User: How can a helical minibinder cover exposed leucine and methionine side chains while also suiting the lysines and polar loops around them? That is the problem at this site on a YceI family protein from Bacteroidota.

Target: MKNHRYWIIYVALFLTATSLCFAPTGDYEVTEGHSIAFKSADPSGKFTDISGDVTYSSDNPTAATFNLKIPVNTISTGNGLMNKKALTKEWFEESTYPNMKFKSTSVTKDEKGELQIKGDLTVKGITKEYTIPAAVSGSATKYTFKGTFYVNRLDFKVGKKSQTVPDKMKVVYELPVSQKVDKK

Starting binder, 72 residues: QEEEEEKQKKYKFLLRFLAEWFEDLKKDKDPDKLKEVEEFLEEVLKKKREGYKLDEEDKEFVKKLKEYLKQQ

Expert: The binder lays two helices against the target's hydrophobic L81 and M82. Helix 1 also reaches the target loops around D42 and T164, while helix 2 offers acidic side chains to the target's K84 and K85. All structures and binding effects here are computed rather than measured.

User: What happens with K10Y, L14N and K47Q in the binder?

Expert: L14 rests on target M82, K47 grazes target N79, and K10 has no steady partner. Predicted affinity decreases. The candidate has no reliable placement, so lost hydrophobic cover over M82 is only a possible cause.

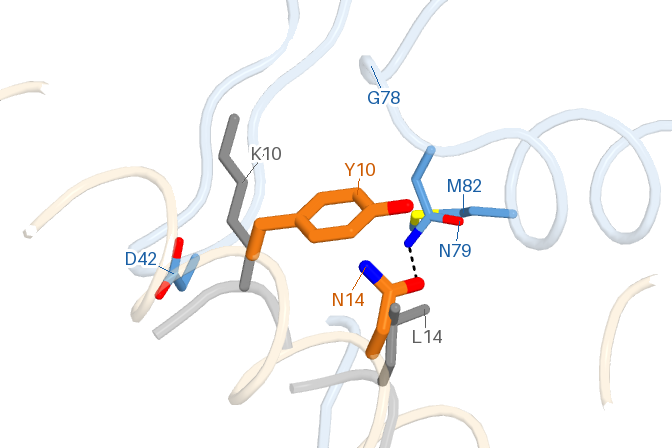
L14N and K10Y near target D42, N79 and M82, with old side chains gray, new ones orange and target residues blue. Here and below, any dashes link polar atoms that lie close in one sampled model; the text goes by what most predictions agree on, which may be fewer bonds.

User: What about F13L with E43L?

Expert: F13 spans the target's D42, P43, M82 and T164, while E43 lies against target L81. The candidate scores level with the start, which remains the current lead. L13 keeps only D42, and L43 still meets L81. Either both substitutions are tolerated or their effects cancel.

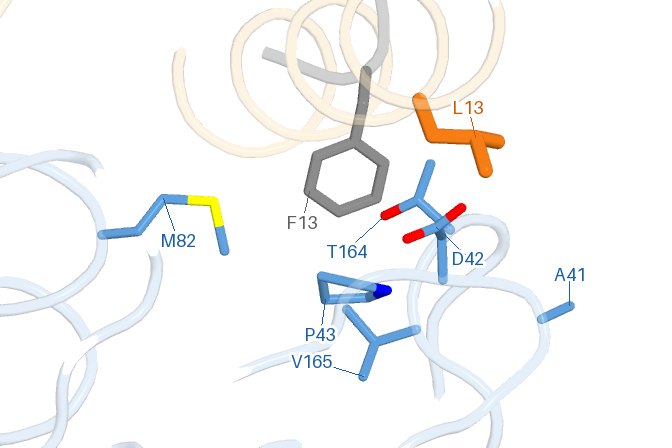
F13L beside target D42, P43, M82 and T164.

User: And F17I, E39Y and F40R?

Expert: On the target, F17 contacts M82, K85, W91 and V165, E39 touches L81 and pairs with K84, and F40 covers L81 and M82. This is a far poorer predicted binder. Its pose is uncertain, though arginine plausibly suits a lysine-flanked hydrophobic patch badly.

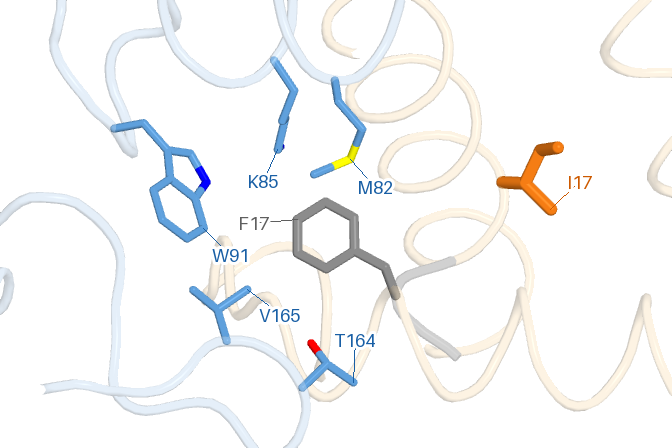
F17I overlaid on the earlier pose, with target M82, K85, W91 and V165.

User: How do R16I and E20K fare?

Expert: Both original residues hydrogen-bond to the target's Q163 backbone, and E20 also bonds to target S162 and T164. The pair is predicted to weaken binding greatly. No dependable pose emerges, but lysine cannot accept hydrogen bonds as glutamate does, which may release this loop.

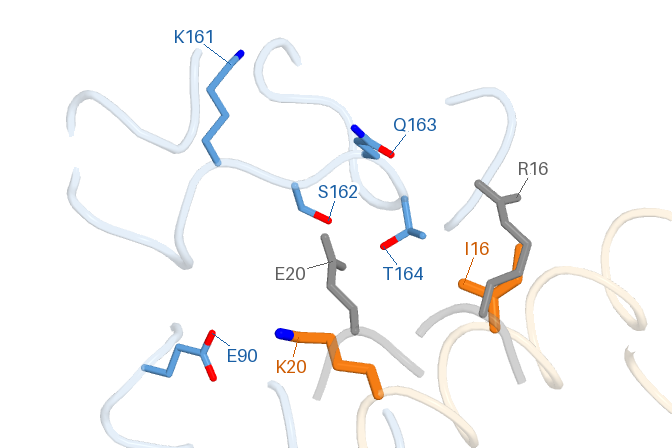
E20K and R16I near target S162, Q163 and T164.

User: What do K35E and F40M do?

Expert: Both sit in helix 2, where K35 has no lasting contact and F40 covers target L81 and M82. Predicted affinity increases sharply, making this the current lead. M40 only brushes L81 and E35 finds no partner, while binder L14 and L18 gain contacts with target N79 and L81, respectively. Flexible methionine may let the helices settle better, or the added negative charge may suit the lysine-rich site.

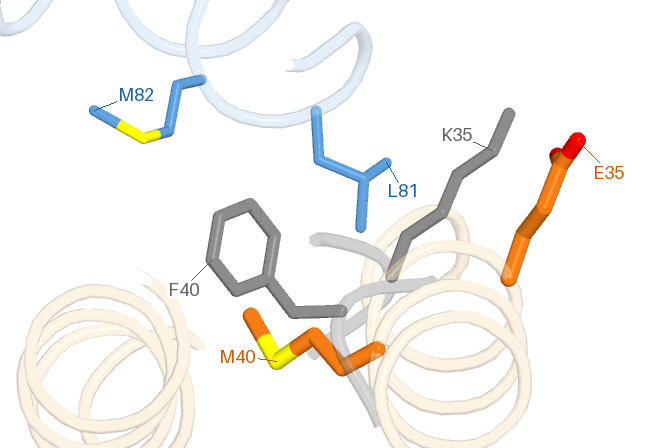
F40M and K35E, with target L81 and M82.

User: What follows from R16Y, E20H and E43D?

Expert: In the current lead, R16 skims target T164, E20 bonds to the target loop from S162 to T164, and E43 touches target L81 and bonds to N79. The candidate scores far below the lead. Its placement is unresolved, but losing E20's hydrogen bonds could again contribute.

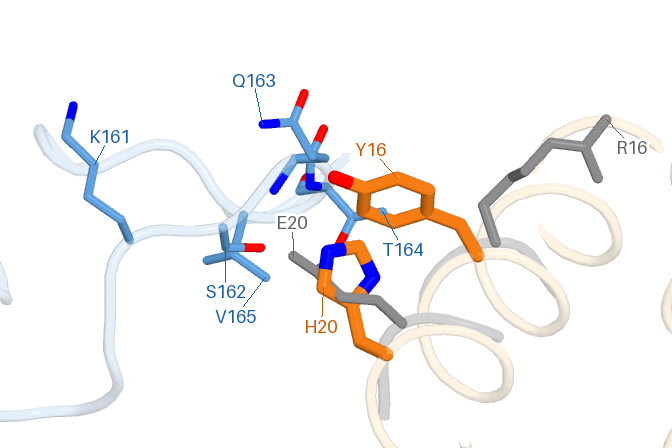
E20H and R16Y overlaid on the earlier pose, with target S162, Q163 and T164.

User: How about F13W, F17Y and E20Y?

Expert: F13 meets target M82 and T164, F17 meets target M82, K85 and V165, and E20 holds the polar loop. Predicted affinity decreases steeply. With no trustworthy pose, crowding by larger rings and loss of the carboxylate both remain conjectures.

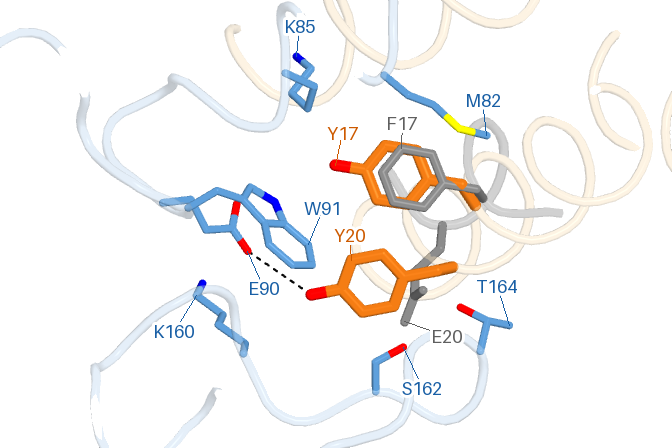
E20Y and F17Y among target M82, K85, S162 and T164.

User: And E39R with K47Q?

Expert: E39 leans on target L81 and forms a salt bridge with K84, while K47 just reaches target N79. This is a poorer predicted binder. R39 keeps the L81 contact but puts positive charge beside K84, and Q47 has no steady partner. Repulsion is the likely cost.

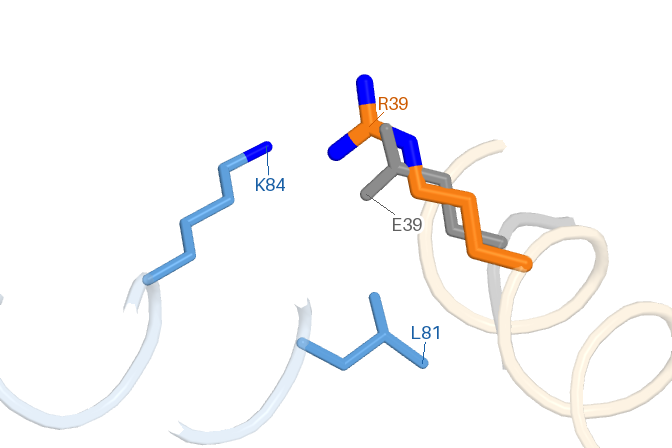
E39R beside target L81 and K84.

User: What happens with E6R and E43R?

Expert: E6 makes no stable contact, whereas E43 bonds to target N79 and lies on L81. The candidate scores far below the current lead and cannot be placed reliably. Since leucine at 43 appears tolerated, added positive charge is a likelier cause than the missing hydrogen bond.

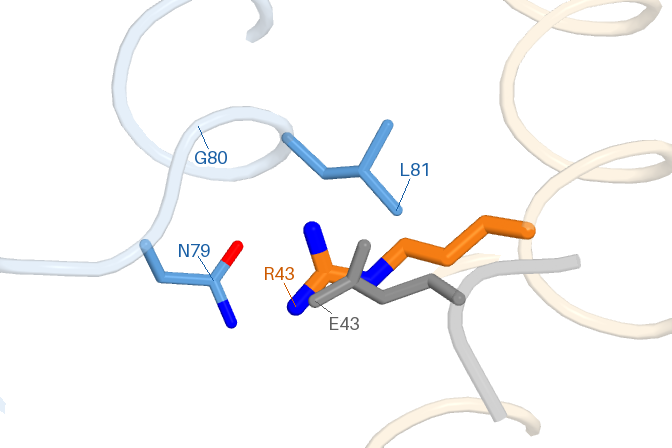
E43R near target N79, G80 and L81.

User: What about K9R, R16T and F17L, all in helix 1?

Expert: K9 has no regular partner, R16 skims target T164, and F17 contacts target M82, K85 and V165. This is a better predicted binder and becomes the current lead. R9 bonds to the target's A41 backbone and forms a salt bridge with D42. T16 rests on T164, L17 meets M82 and T164, and binder E36 regains a salt bridge with target K85. Arginine's new attachment may explain the gain, although it is not tested alone.

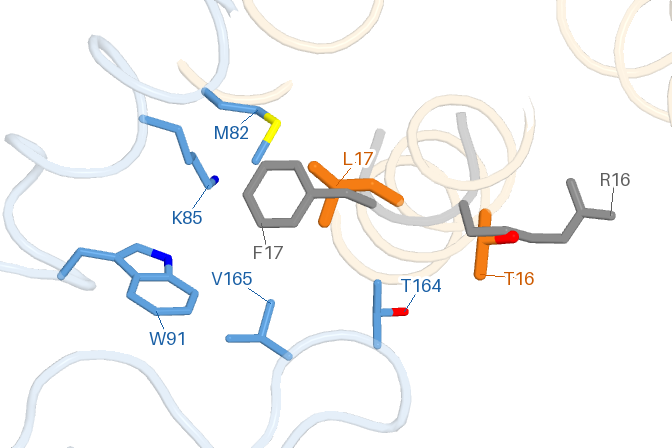
F17L and R16T with target M82, K85, T164 and V165.

User: How do R9F, L14H and E20S compare?

Expert: R9 holds target A41 and D42, L14 covers target M82, and E20 bonds to the target's S162 loop. Together the substitutions are predicted to weaken binding severely. No clear pose results, perhaps because both loop attachments and the hydrophobic centre change at once.

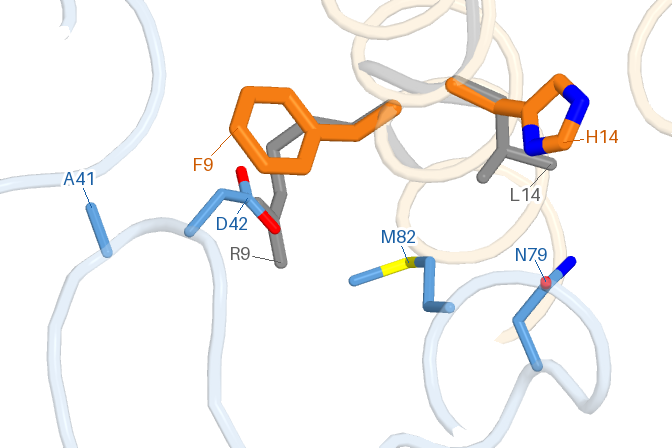
R9F and L14H overlaid on the earlier pose, with target A41, D42, N79 and M82.

User: And T16R with E39D?

Expert: T16 lies against target T164, and E39 contacts target L81 and pairs with K84. Predicted affinity increases, so both substitutions enter the current lead. The restored R16 only grazes T164, and the shorter D39 keeps L81 but loses the salt bridge. These contacts do not explain the gain.

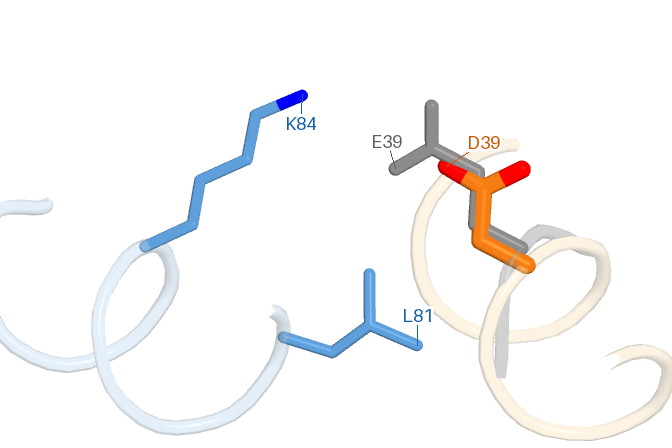
E39D beside target L81 and K84.

User: What do K10I, L14F and E36T do?

Expert: K10 brushes target D42, L14 sits on target M82, and E36 pairs with target K85. The candidate is a much poorer predicted binder. F14 spreads across target N79, L81 and M82, but I10 and T36 make only glancing contacts, and binder M40 leaves L81. The lost salt bridge or the ring's bulk may outweigh the wider coverage.

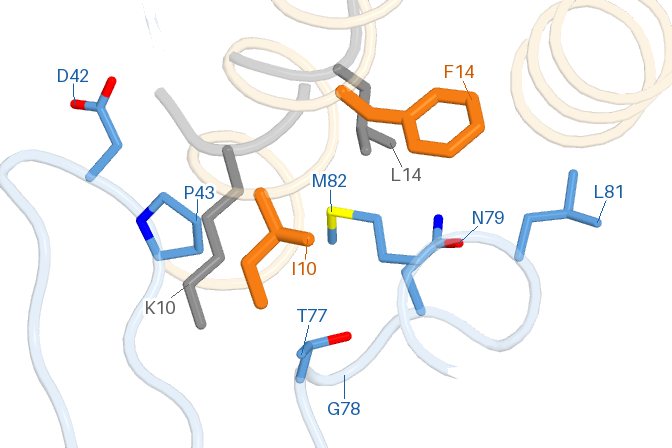
L14F and K10I near target D42, T77, N79, L81 and M82.

User: What about K10M with L14E?

Expert: Again K10 lightly touches target D42 and L14 covers target M82. Predicted affinity decreases greatly. M10 still skims D42, while E14 keeps M82 and hydrogen-bonds to target N79. Binder F13 loses M82, and M40 loses target L81. Partly burying a charge probably costs more than the new bond repays.

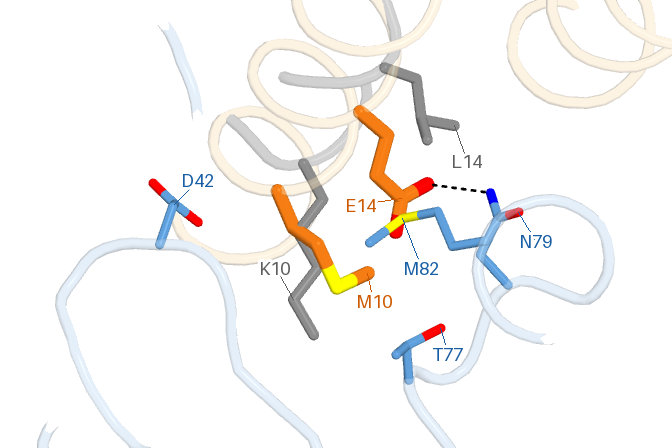
L14E and K10M near target D42, T77, N79 and M82.

User: And L14E with L17F and L54M?

Expert: L14 and L17 share target M82, L17 also meets target T164, and L54 sits in a binder loop without steady target contact. The candidate scores below the current lead. E14 again bonds to target N79, and F17 reaches target M82, K85, W91 and V165, but binder E36 loses its salt bridge. Glutamate beside M82 is again a plausible cause.

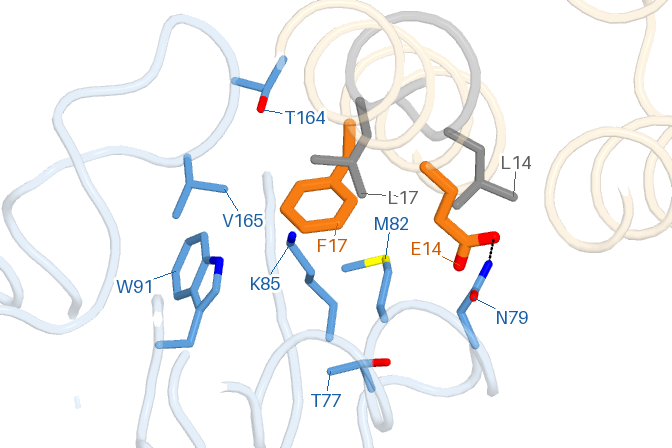
L17F and L14E among target N79, M82, K85, W91 and V165.

User: Which design is best overall?

Expert: The one carrying K9R, F17L, K35E, E39D and F40M, a far better predicted binder than the start, with a confidently modelled interface.

Its sequence: QEEEEEKQRKYKFLLRLLAEWFEDLKKDKDPDKLEEVEDMLEEVLKKKREGYKLDEEDKEFVKKLKEYLKQQ

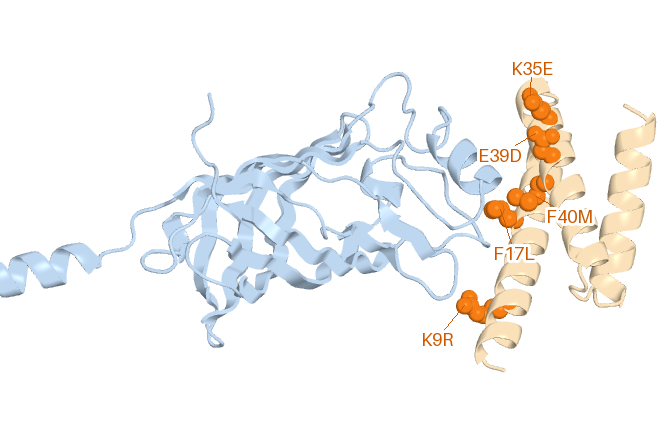
The whole final complex, with the target pale blue, the binder pale orange and side chains that differ from the start as orange spheres.

User: What does this target want from a binder?

Expert: The predictions favor a hydrophobic centre, with binder F13, L14 and L17 over target M82, and binder M40 against target L81. Around it, they favor arginine at binder position 9 for target A41 and D42, glutamate at 20 for the target's S162 loop, and glutamate at 36 for target K85. An acidic residue suits binder position 39 even without a salt bridge, while 43 appears to accept glutamate or leucine.

They disfavor replacing E20, putting polar or aromatic residues at 14, and adding arginine at 39, 40 or 43 in helix 2. Because every candidate combines substitutions, each of these preferences is an inference.